The target is YeaB, a putative Nudix hydrolase from Pseudomonadota. The site on it spans helices, a short stretch of strand and the neighbouring loops, where many acidic side chains lie among hydrophobic patches and exposed backbone groups.

Target sequence: MIPGLNAHDRGIPLDLFRYSSALRTVLEKHLEPFEPRVIAAGGRRAAAVCLTVCRDGDKPAIIVTRRSATLRAHSRQWALPGGRRDQGESAIEGALRELHEEVGLFAGGDAVLGVLDDYATRSGYVITPVVVWGDCDWRDLTPNPAEVDFLRPFPFRELARPDSPVLQRIAESDGEVLSMNFHDDVIYSPTGAMLYQFREVALFGRHTRVAHFEQPLFAWR

The starting design is a 65-residue minibinder with four helices, the third of which makes most of the contacts.

Starting sequence: MSYEELYQISRNNKVTRDYLAMFRRKGRTPANRRKFHRIMVPHFRSLAGMSKANAEKIAQRLLAE

The two are predicted to dock like this:
Amino acid sequence: MIPGLNAHDRGIPLDLFRYSSALRTVLEKHLEPFEPRVIAAGGRRAAAVCLTVCRDGDKPAIIVTRRSATLRAHSRQWALPGGRRDQGESAIEGALRELHEEVGLFAGGDAVLGVLDDYATRSGYVITPVVVWGDCDWRDLTPNPAEVDFLRPFPFRELARPDSPVLQRIAESDGEVLSMNFHDDVIYSPTGAMLYQFREVALFGRHTRVAHFEQPLFAWR
Amino acid sequence: MSYEELYQISRNNKVTRDYLAMFRRKGRTPANRRKFHRIMVPHFRSLAGMSKANAEKIAQRLLAE
């Protein structure tokens, strides 16, 4: 049972795991009171990524991308559509531009549901996650082979697994590395942390912060 | 950068204009005003690096016009 969504709809229970306009309304309701935290870039580079809600048939999912060219470790290369912001570009503008370039989805500002917390990477970026209602089946997307090897849907039910997140300490940091289980694979921070915040804030209406979570050593470069 | 310069940059931005047109078309309900602030305040903050207070002030000013 989804908190705050109950038998008010009389005989038709709302299901967070079914793609519908009612789901969009719930996500917007949860995002409305959430106040995103901004990190000043300083000498760091500004980036934006999309948490894009698409459907897989009647099931909602976040689109994740695979980029094997930058890392040899198979399980550590999942990402969100996105990239470095151009000069003079807002986070929303950058996220939507990169979404179109990488996966062929054209989304206007009306598709934006909200923004989550900035995340500072060890690699010198400040990333702004933008929540986007994709309004399409993930199979209709057109991955750009110059940017992305392939796409996968990350189902909302998979995000909600009770054995996610996984926290691990590493000797090089006082912080814990957060990861999200994804079928038989693992998605590490920064991407894992941003997916976790999406689950907590947008799906569950919790005001959970993630900026303090550490990144695995291979992401420090 | 002065407040007035930030306002002009924000006002003249294409995403801002598109969102204002949509807001005007849908009407000035409390829900639509909250959505405008939810989207536009982060947009202005990242667009020009302005404070939250200035971004909110600009959003309120645009809604009043």
């Amino acid at each position: 049972m989804i908190p705050g969504l109950n038998a008010h709809d009389r005989g038709i229970p709302l299901d967070l795991f079914r793609y519908s306009s009612a789901l969009r309304t719930v996500l917007e309701k949860h995002l409305e009171p959430f106040e995103p935290r901004v990190i000043a870039a300083g000498g760091r580079r500004a980036a934006a990524v999309c948490l894009t809600v698409c459907r897989d048939g009647d099931k909602p999912a976040i689109i994740v991308t695979r980029r094997s060219a930058t890392l040899r470790a198979h399980s550590r290369q999942w990402a969100l559509p996105g990239g470095r912001r151009d000069q003079g570009e807002s986070a929303i503008e950058g996220a939507l531009r990169e979404l179109h370039e990488e996966v062929g989805l054209f989304a206007g500002g009306d598709a934006v549901l909200g923004v989550l917390d900035d995340y500072a990477t060890r690699s010198g970026y400040v990333i702004t996650p933008v929540v986007v209602w994709g309004d399409c089946d993930w199979r209709d997307l057109t991955p750009n082979p110059a940017e992305v090897d392939f796409l996968r849907p990350f189902p909302f039910r998979e995000l909600a697994r009770p054995d996610s997140p996984v926290l691990q300490r590493i000797a090089e940091s006082d912080g814990e590395v957060l990861s999200m289980n994804f079928h038989d694979d693992v998605i590490y921070s920064p991407t894992g942390a941003m997916l976790y915040q999406f689950r907590e804030v947008a799906l569950f209406g919790r005001h959970t912060r993630v900026a303090h979570f550490e990144q695995p050593l291979f992401a420090w470069r | 950068m002065s407040y007035e310069e930030l306002y002009q940059i924000s006002r003249n931005n294409k995403v801002t204009r598109d969102y204002l047109a949509m807001f005007r078309r849908k009407g000035r309900t409390p829900a639509n005003r909250r959505k405008f602030h939810r989207i536009m305040v982060p947009h202005f903050r990242s667009l020009a690096g302005m404070s939250k207070a200035n971004a909110e002030k600009i959003a309120q000013r645009l809604l009043a016009e």

All structures and outcomes here are computed, with each mutation's effect judged from a predicted complex and never measured. Every round mutates the reference, meaning the best binder so far, and is compared with it.

## Round 1: position 47

The first mutation puts tyrosine in place of Leu47, which rests against the target's Ser90 from helix 3. Predicted affinity is far lower, and the start remains the reference. The variant cannot be placed reliably on the target, so its contacts are unknown. The aromatic ring may be too bulky beside this target loop.

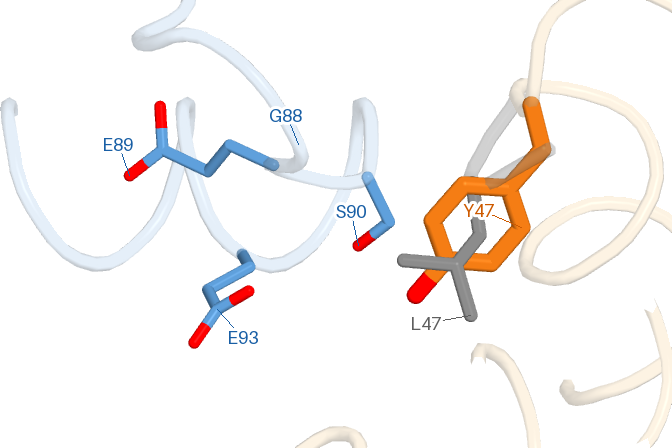
Tyrosine (orange) in place of Leu47 (gray), with the target's Gly88, Glu89, Ser90 and Glu93 in blue. In every panel, a dashed line is a polar contact in that particular model; the text goes by what most predictions agree on, which may be fewer bonds.

## Round 2: position 46

Alanine goes in place of Ser46. The serine touches the target's Ser90 and Ala91, hydrogen-bonds to the Ala91 backbone, and uses its own backbone to bond to target Arg85. The variant underperforms in silico by a wide margin and is dropped. Alanine keeps only the Ser90 contact, and the binder shifts, losing its salt bridges to target Glu28. The serine hydroxyl probably helps hold helix 3 in register.

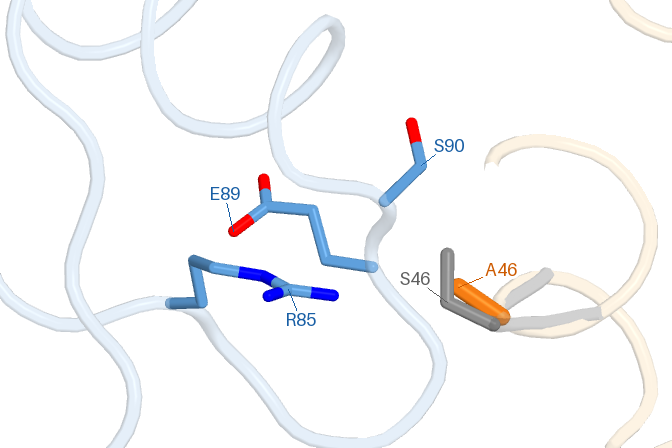
Alanine in place of Ser46 near target Arg85, Glu89 and Ser90, with the old binder laid onto the new pose.

## Round 3: positions 42 and 46

This round puts isoleucine in place of both Pro42, which lies against the target's Val115, and Ser46, the partner of target Arg85 and Ala91. Predicted affinity falls steeply, and neither is kept. No dependable complex emerges. Losing the hydroxyl or crowding the interface with branched side chains could each be responsible.

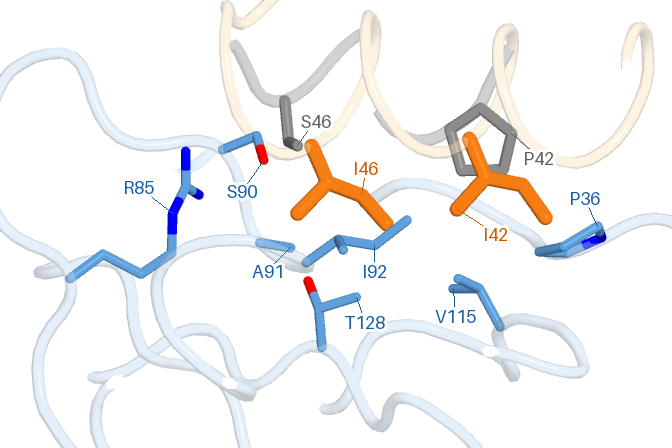
Isoleucine in place of Pro42 and Ser46, laid onto the earlier pose near target Arg85, Ala91 and Val115.

## Round 4: positions 10 and 42

Valine in place of Ser10, a helix 1 residue with no steady target contact, accompanies arginine in place of Pro42, over the target's Val115. The pair greatly underperforms the reference in silico and is discarded. The binding geometry is left uncertain. A long, charged side chain plausibly suits the valine surface poorly, though the arginine is not tested alone.

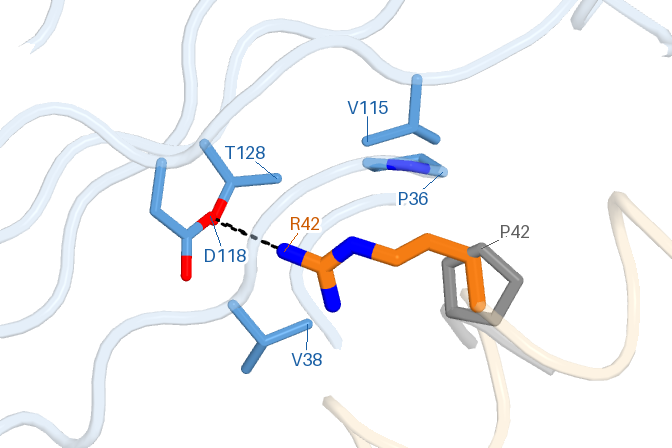
Arginine in place of Pro42, with target Pro36, Val38, Val115 and Asp118.

## Round 5: positions 2 and 22

Threonine goes in place of Ser2, which has no lasting target contact, and glutamate in place of Met22, which leans on the target's Asp110 from helix 2. Predicted affinity is higher, and this variant becomes the reference. The binder's Tyr19 gains a hydrogen bond to the backbone of target Gly109. However, Glu22 brings a negative charge close to Asp110, which should be unfavorable, so the contacts do not fully explain the gain.

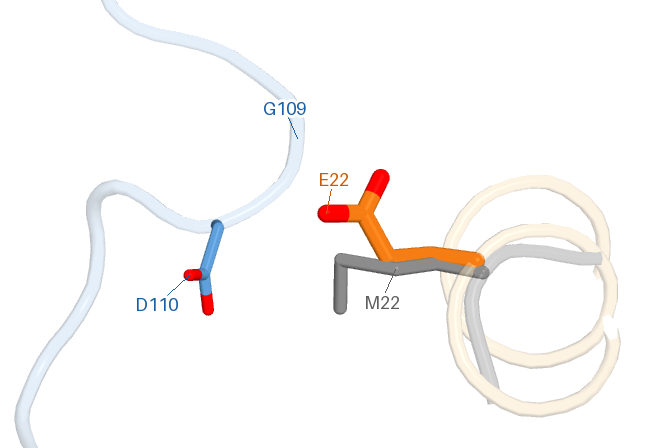
Glutamate in place of Met22, beside target Gly109 and Asp110.

## Round 6: positions 22 and 28

Methionine returns in place of Glu22, next to the target's Asp110, while aspartate goes in place of Arg28, a binder loop residue without a steady target partner. The variant outperforms the reference in silico and replaces it, carrying Thr2 and Asp28 forward. Met22 again lies against Asp110, and Asp28 makes no steady contact. Relief of charge repulsion may help, but this design also surpasses the start, which already has Met22, for reasons that remain unclear.

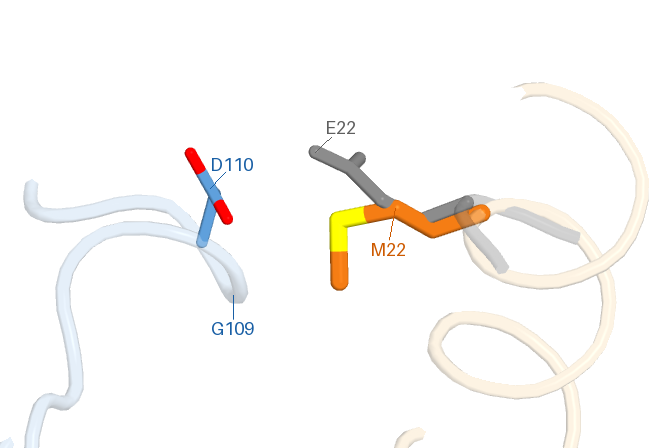
Methionine in place of Glu22, beside target Gly109 and Asp110.

## Round 7: positions 45 and 52

Here leucine stands in place of Arg45, which touches the target's Val38, and isoleucine in place of Lys52, which forms a salt bridge from helix 4 to target Glu35. Predicted affinity is lower, so the reference stands. Leucine still meets Val38, but isoleucine loses Glu35. Farther off, the binder's Tyr19 parts from target Gly109, and its Lys26 loses a salt bridge to target Asp110. The cost may therefore be spread across the interface.

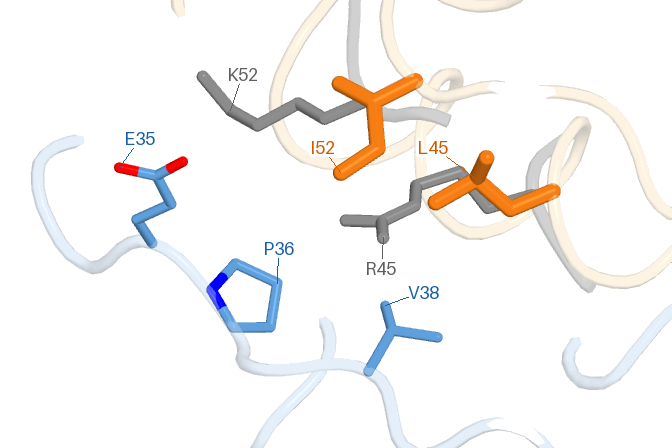
Leucine in place of Arg45 and isoleucine in place of Lys52, with target Glu35, Pro36 and Val38.

## Round 8: positions 34 and 38

Histidine goes in place of Arg34, which pairs with the target's Glu32, and asparagine in place of Arg38. The latter arginine forms a salt bridge to target Glu28, touches Leu31 and hydrogen-bonds to the Leu113 backbone. The combination underperforms in silico and is set aside. His34 hydrogen-bonds to Glu32, while Asn38 trades all of arginine's partners for target residues between Glu32 and Pro36. Asparagine probably lacks the reach and charge this position uses.

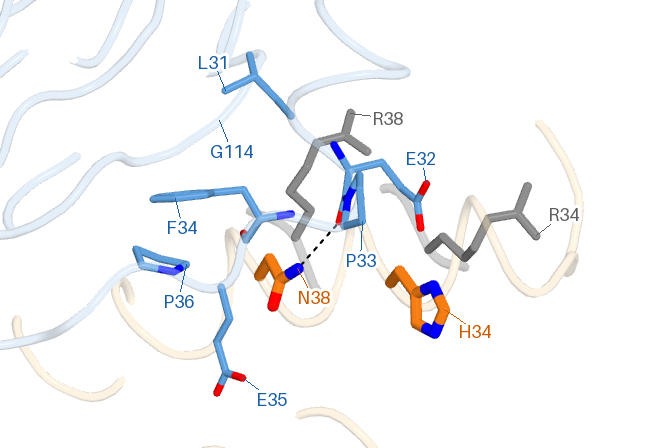
Histidine in place of Arg34 and asparagine in place of Arg38, along target Leu31 to Pro36.

## Round 9: position 15

The sole mutation is phenylalanine in place of Val15, a helix 2 residue in contact with the target's Glu93. Predicted affinity is higher, and Phe15 joins the reference. The ring keeps Glu93 and also reaches target Ile92 and Gly109. It likely covers surface that valine leaves open, outweighing the loss of the hydrogen bond from binder Tyr19 to Gly109.

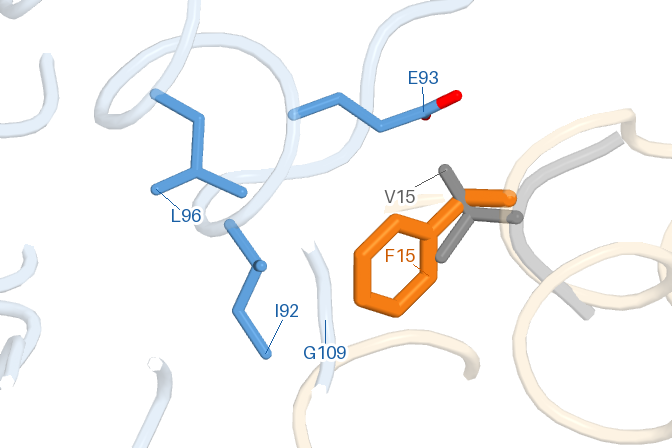
Phenylalanine in place of Val15, with target Ile92, Glu93, Leu96 and Gly109.

## Round 10: positions 15 and 26

Tryptophan in place of Phe15, which covers the target's Ile92, Glu93 and Gly109, comes with isoleucine in place of Lys26, the salt-bridge partner of target Asp110. Predicted affinity is about the same, and neither is adopted. Tryptophan adds a contact with target Leu96, while Ile26 loses the bridge. These effects may cancel, or both may be small.

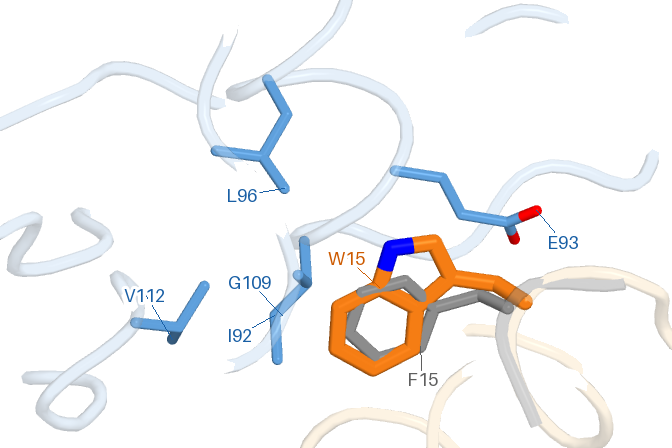
Tryptophan in place of Phe15, with target Ile92, Glu93, Leu96 and Gly109.

## Round 11: position 37

Threonine goes in place of His37, which belongs to helix 3 but has no regular contact with the target. The variant roughly matches the reference in silico, and histidine stays. Threonine finds no partner either, suggesting that this position contributes little despite sitting on the main binding helix.

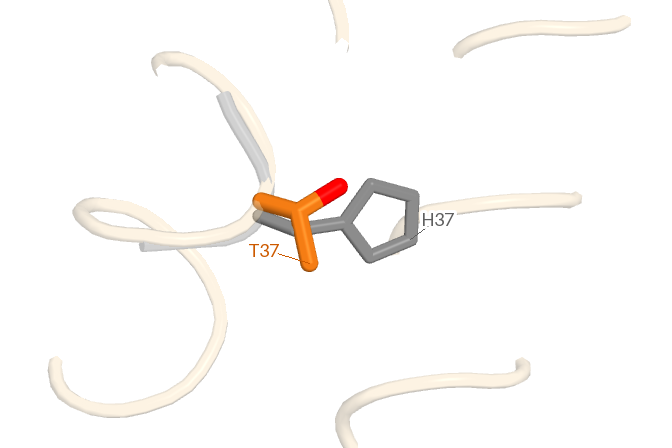
Threonine in place of His37, with no target residue close enough to draw.

## Round 12: position 46

Next comes threonine in place of Ser46, which hydrogen-bonds to the target's Arg85 and Ala91. Predicted affinity is essentially unchanged, and serine is retained. Threonine preserves both bonds and the packing against target Ser90 and Ala91. Set beside the alanine result, this points to the hydroxyl as the useful feature, with room for an extra methyl group.

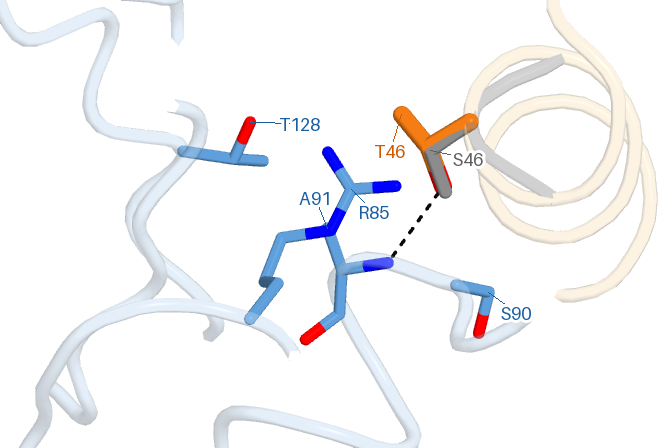
Threonine in place of Ser46, with target Arg85, Ser90, Ala91 and Thr128.

## Round 13: positions 3 and 60

Leucine goes in place of Tyr3 on helix 1, and lysine in place of Gln60 on helix 4. Neither original residue steadily engages the target. The variant performs on a par with the reference in silico and is not kept. Both replacements also stay out of the interface, which probably explains the tie.

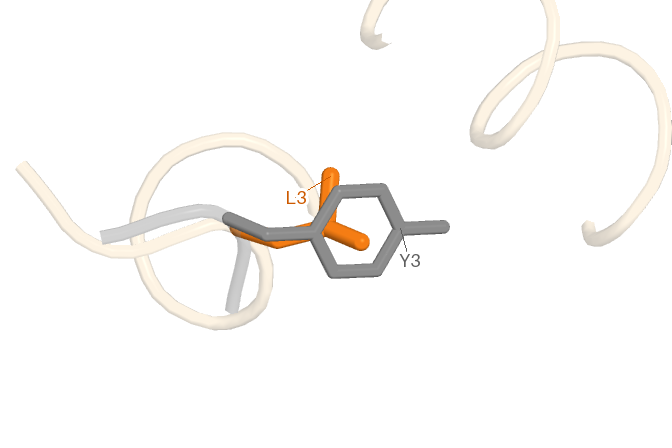
Leucine in place of Tyr3, with no target residue near enough to show.

## Round 14: positions 3 and 10

This round places phenylalanine in place of Tyr3 and alanine in place of Ser10, both outside the contact surface. Predicted affinity holds about level, leaving the reference as it is. Each mutation removes a hydroxyl, and neither creates a contact. Unlike the hydroxyl of binder Ser46, these have no target partner to lose.

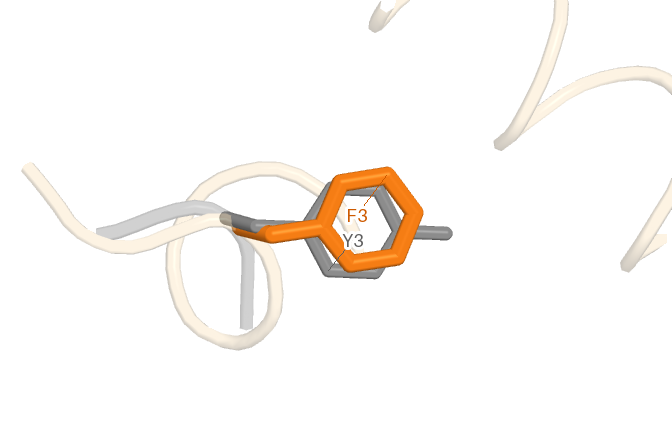
Phenylalanine in place of Tyr3, with no target residue within drawing range.

## Round 15: positions 34 and 52

Histidine in place of Arg34 is paired with tyrosine in place of Lys52. The old residues form salt bridges to the target's Glu32 and Glu35, respectively. In silico the variant is comparable to the reference, which stays. His34 still touches Glu32, Tyr52 has no steady partner, and the binder's Arg38 picks up a bridge to Glu32 that may compensate. This tolerance of histidine suggests that losing Arg38 is the larger problem in round 8.

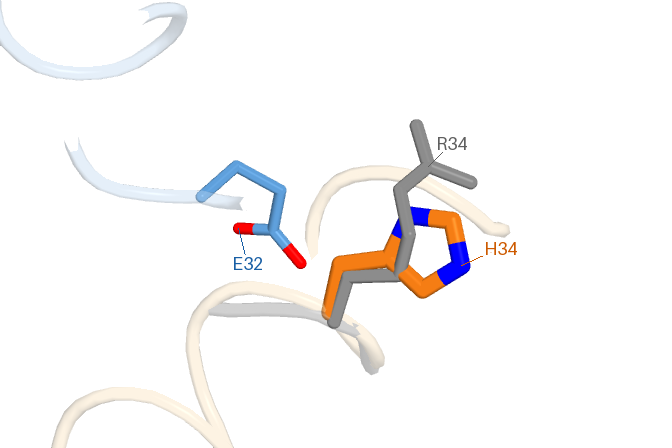
Histidine in place of Arg34, beside target Glu32.

## Round 16: positions 43 and 52

Tyrosine goes in place of His43, which hydrogen-bonds to the target's Ser90 and sits against Ser90 and Glu93. Arginine also goes in place of Lys52, opposite target Glu35. Predicted affinity is much lower, and both are dropped. There is no trustworthy complex to inspect. Since arginine keeps the charge and position 52 tolerates tyrosine in round 15, the larger ring at 43 is the likelier cause.

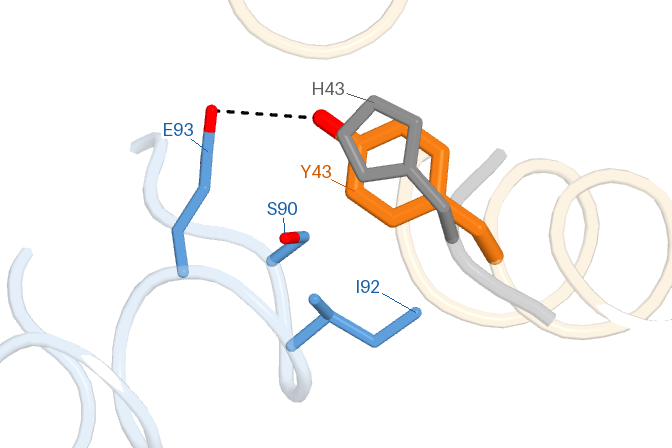
Tyrosine in place of His43, with target Ser90, Ile92 and Glu93.

## Round 17: position 46

Leucine is tried in place of Ser46, the hydrogen-bonding partner of the target's Arg85 and Ala91. It underperforms in silico, so serine remains. Leucine keeps the backbone bond to Arg85 and touches target Val38, Ala91 and Thr128, but loses the bond to the Ala91 backbone. The added packing apparently makes up only part of what the hydroxyl provides.

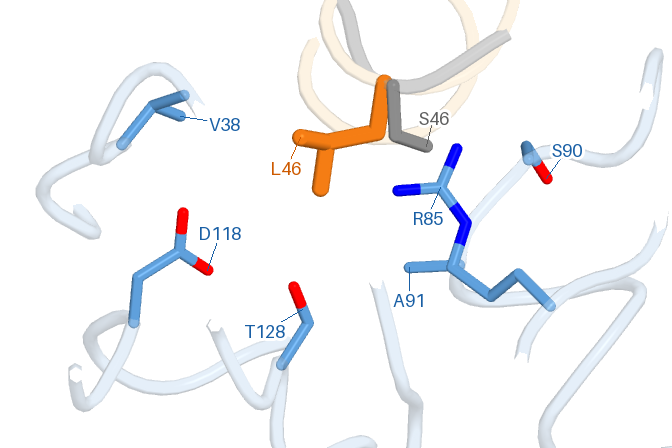
Leucine in place of Ser46, with target Val38, Arg85, Ala91 and Thr128.

## Round 18: positions 34 and 35

Lysine goes in place of Arg34, the partner of target Glu32, and asparagine in place of Lys35. On the target, Lys35 pairs with Glu28 and bonds to the Asp110 backbone, but also lies near the positive Arg24. Predicted affinity is similar, and the reference is unchanged. Lys34 preserves the salt bridge, whereas Asn35 has no steady contact. Lost attraction may be balanced by lost repulsion.

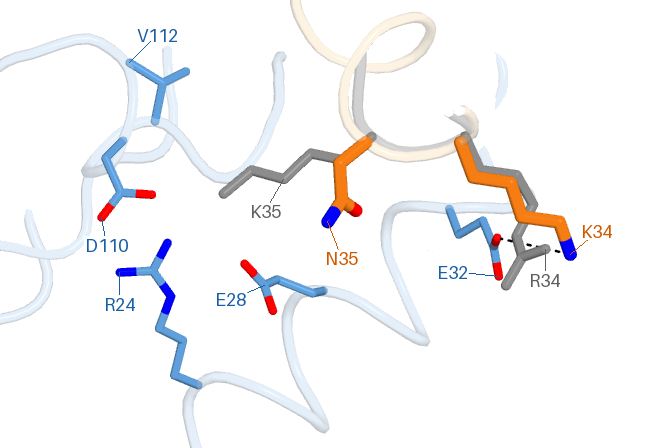
Lysine in place of Arg34 and asparagine in place of Lys35, with target Arg24, Glu28, Glu32 and Asp110.

## What the predictions favor

The best design overall is the round 9 variant, whose predicted affinity is far higher than the start's and whose interface is confidently modelled. It carries threonine in place of Ser2, phenylalanine in place of Val15 and aspartate in place of Arg28. Only the phenylalanine's benefit is seen in isolation.

Final sequence: MTYEELYQISRNNKFTRDYLAMFRRKGDTPANRRKFHRIMVPHFRSLAGMSKANAEKIAQRLLAE

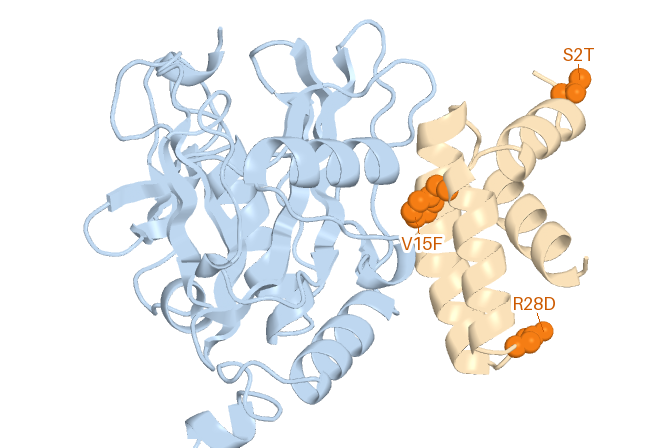
The final complex, with the target pale blue, the binder pale orange and the side chains that differ from the start as orange spheres.

The predictions favor a binder whose helix 3 fits closely against the target's Ser90, Ala91 and nearby strand. Binder position 46 does best with a small hydroxyl side chain, serine or threonine, and leucine is preferred to tyrosine at 47. Paired mutations suggest keeping Pro42, His43 and the long, positive Arg38. On helix 2, an aromatic residue at 15 is favored for covering the target's Ile92, Glu93 and Gly109.

The binder's charges at 34, 35 and 52 appear more negotiable, and positions 3, 10, 37 and 60 accept the mutations that leave helix 3's contacts alone. The predictions argue against removing the hydroxyl at 46, adding bulk at 42, 43 or 47, shortening Arg38, and making 45 and 52 hydrophobic together.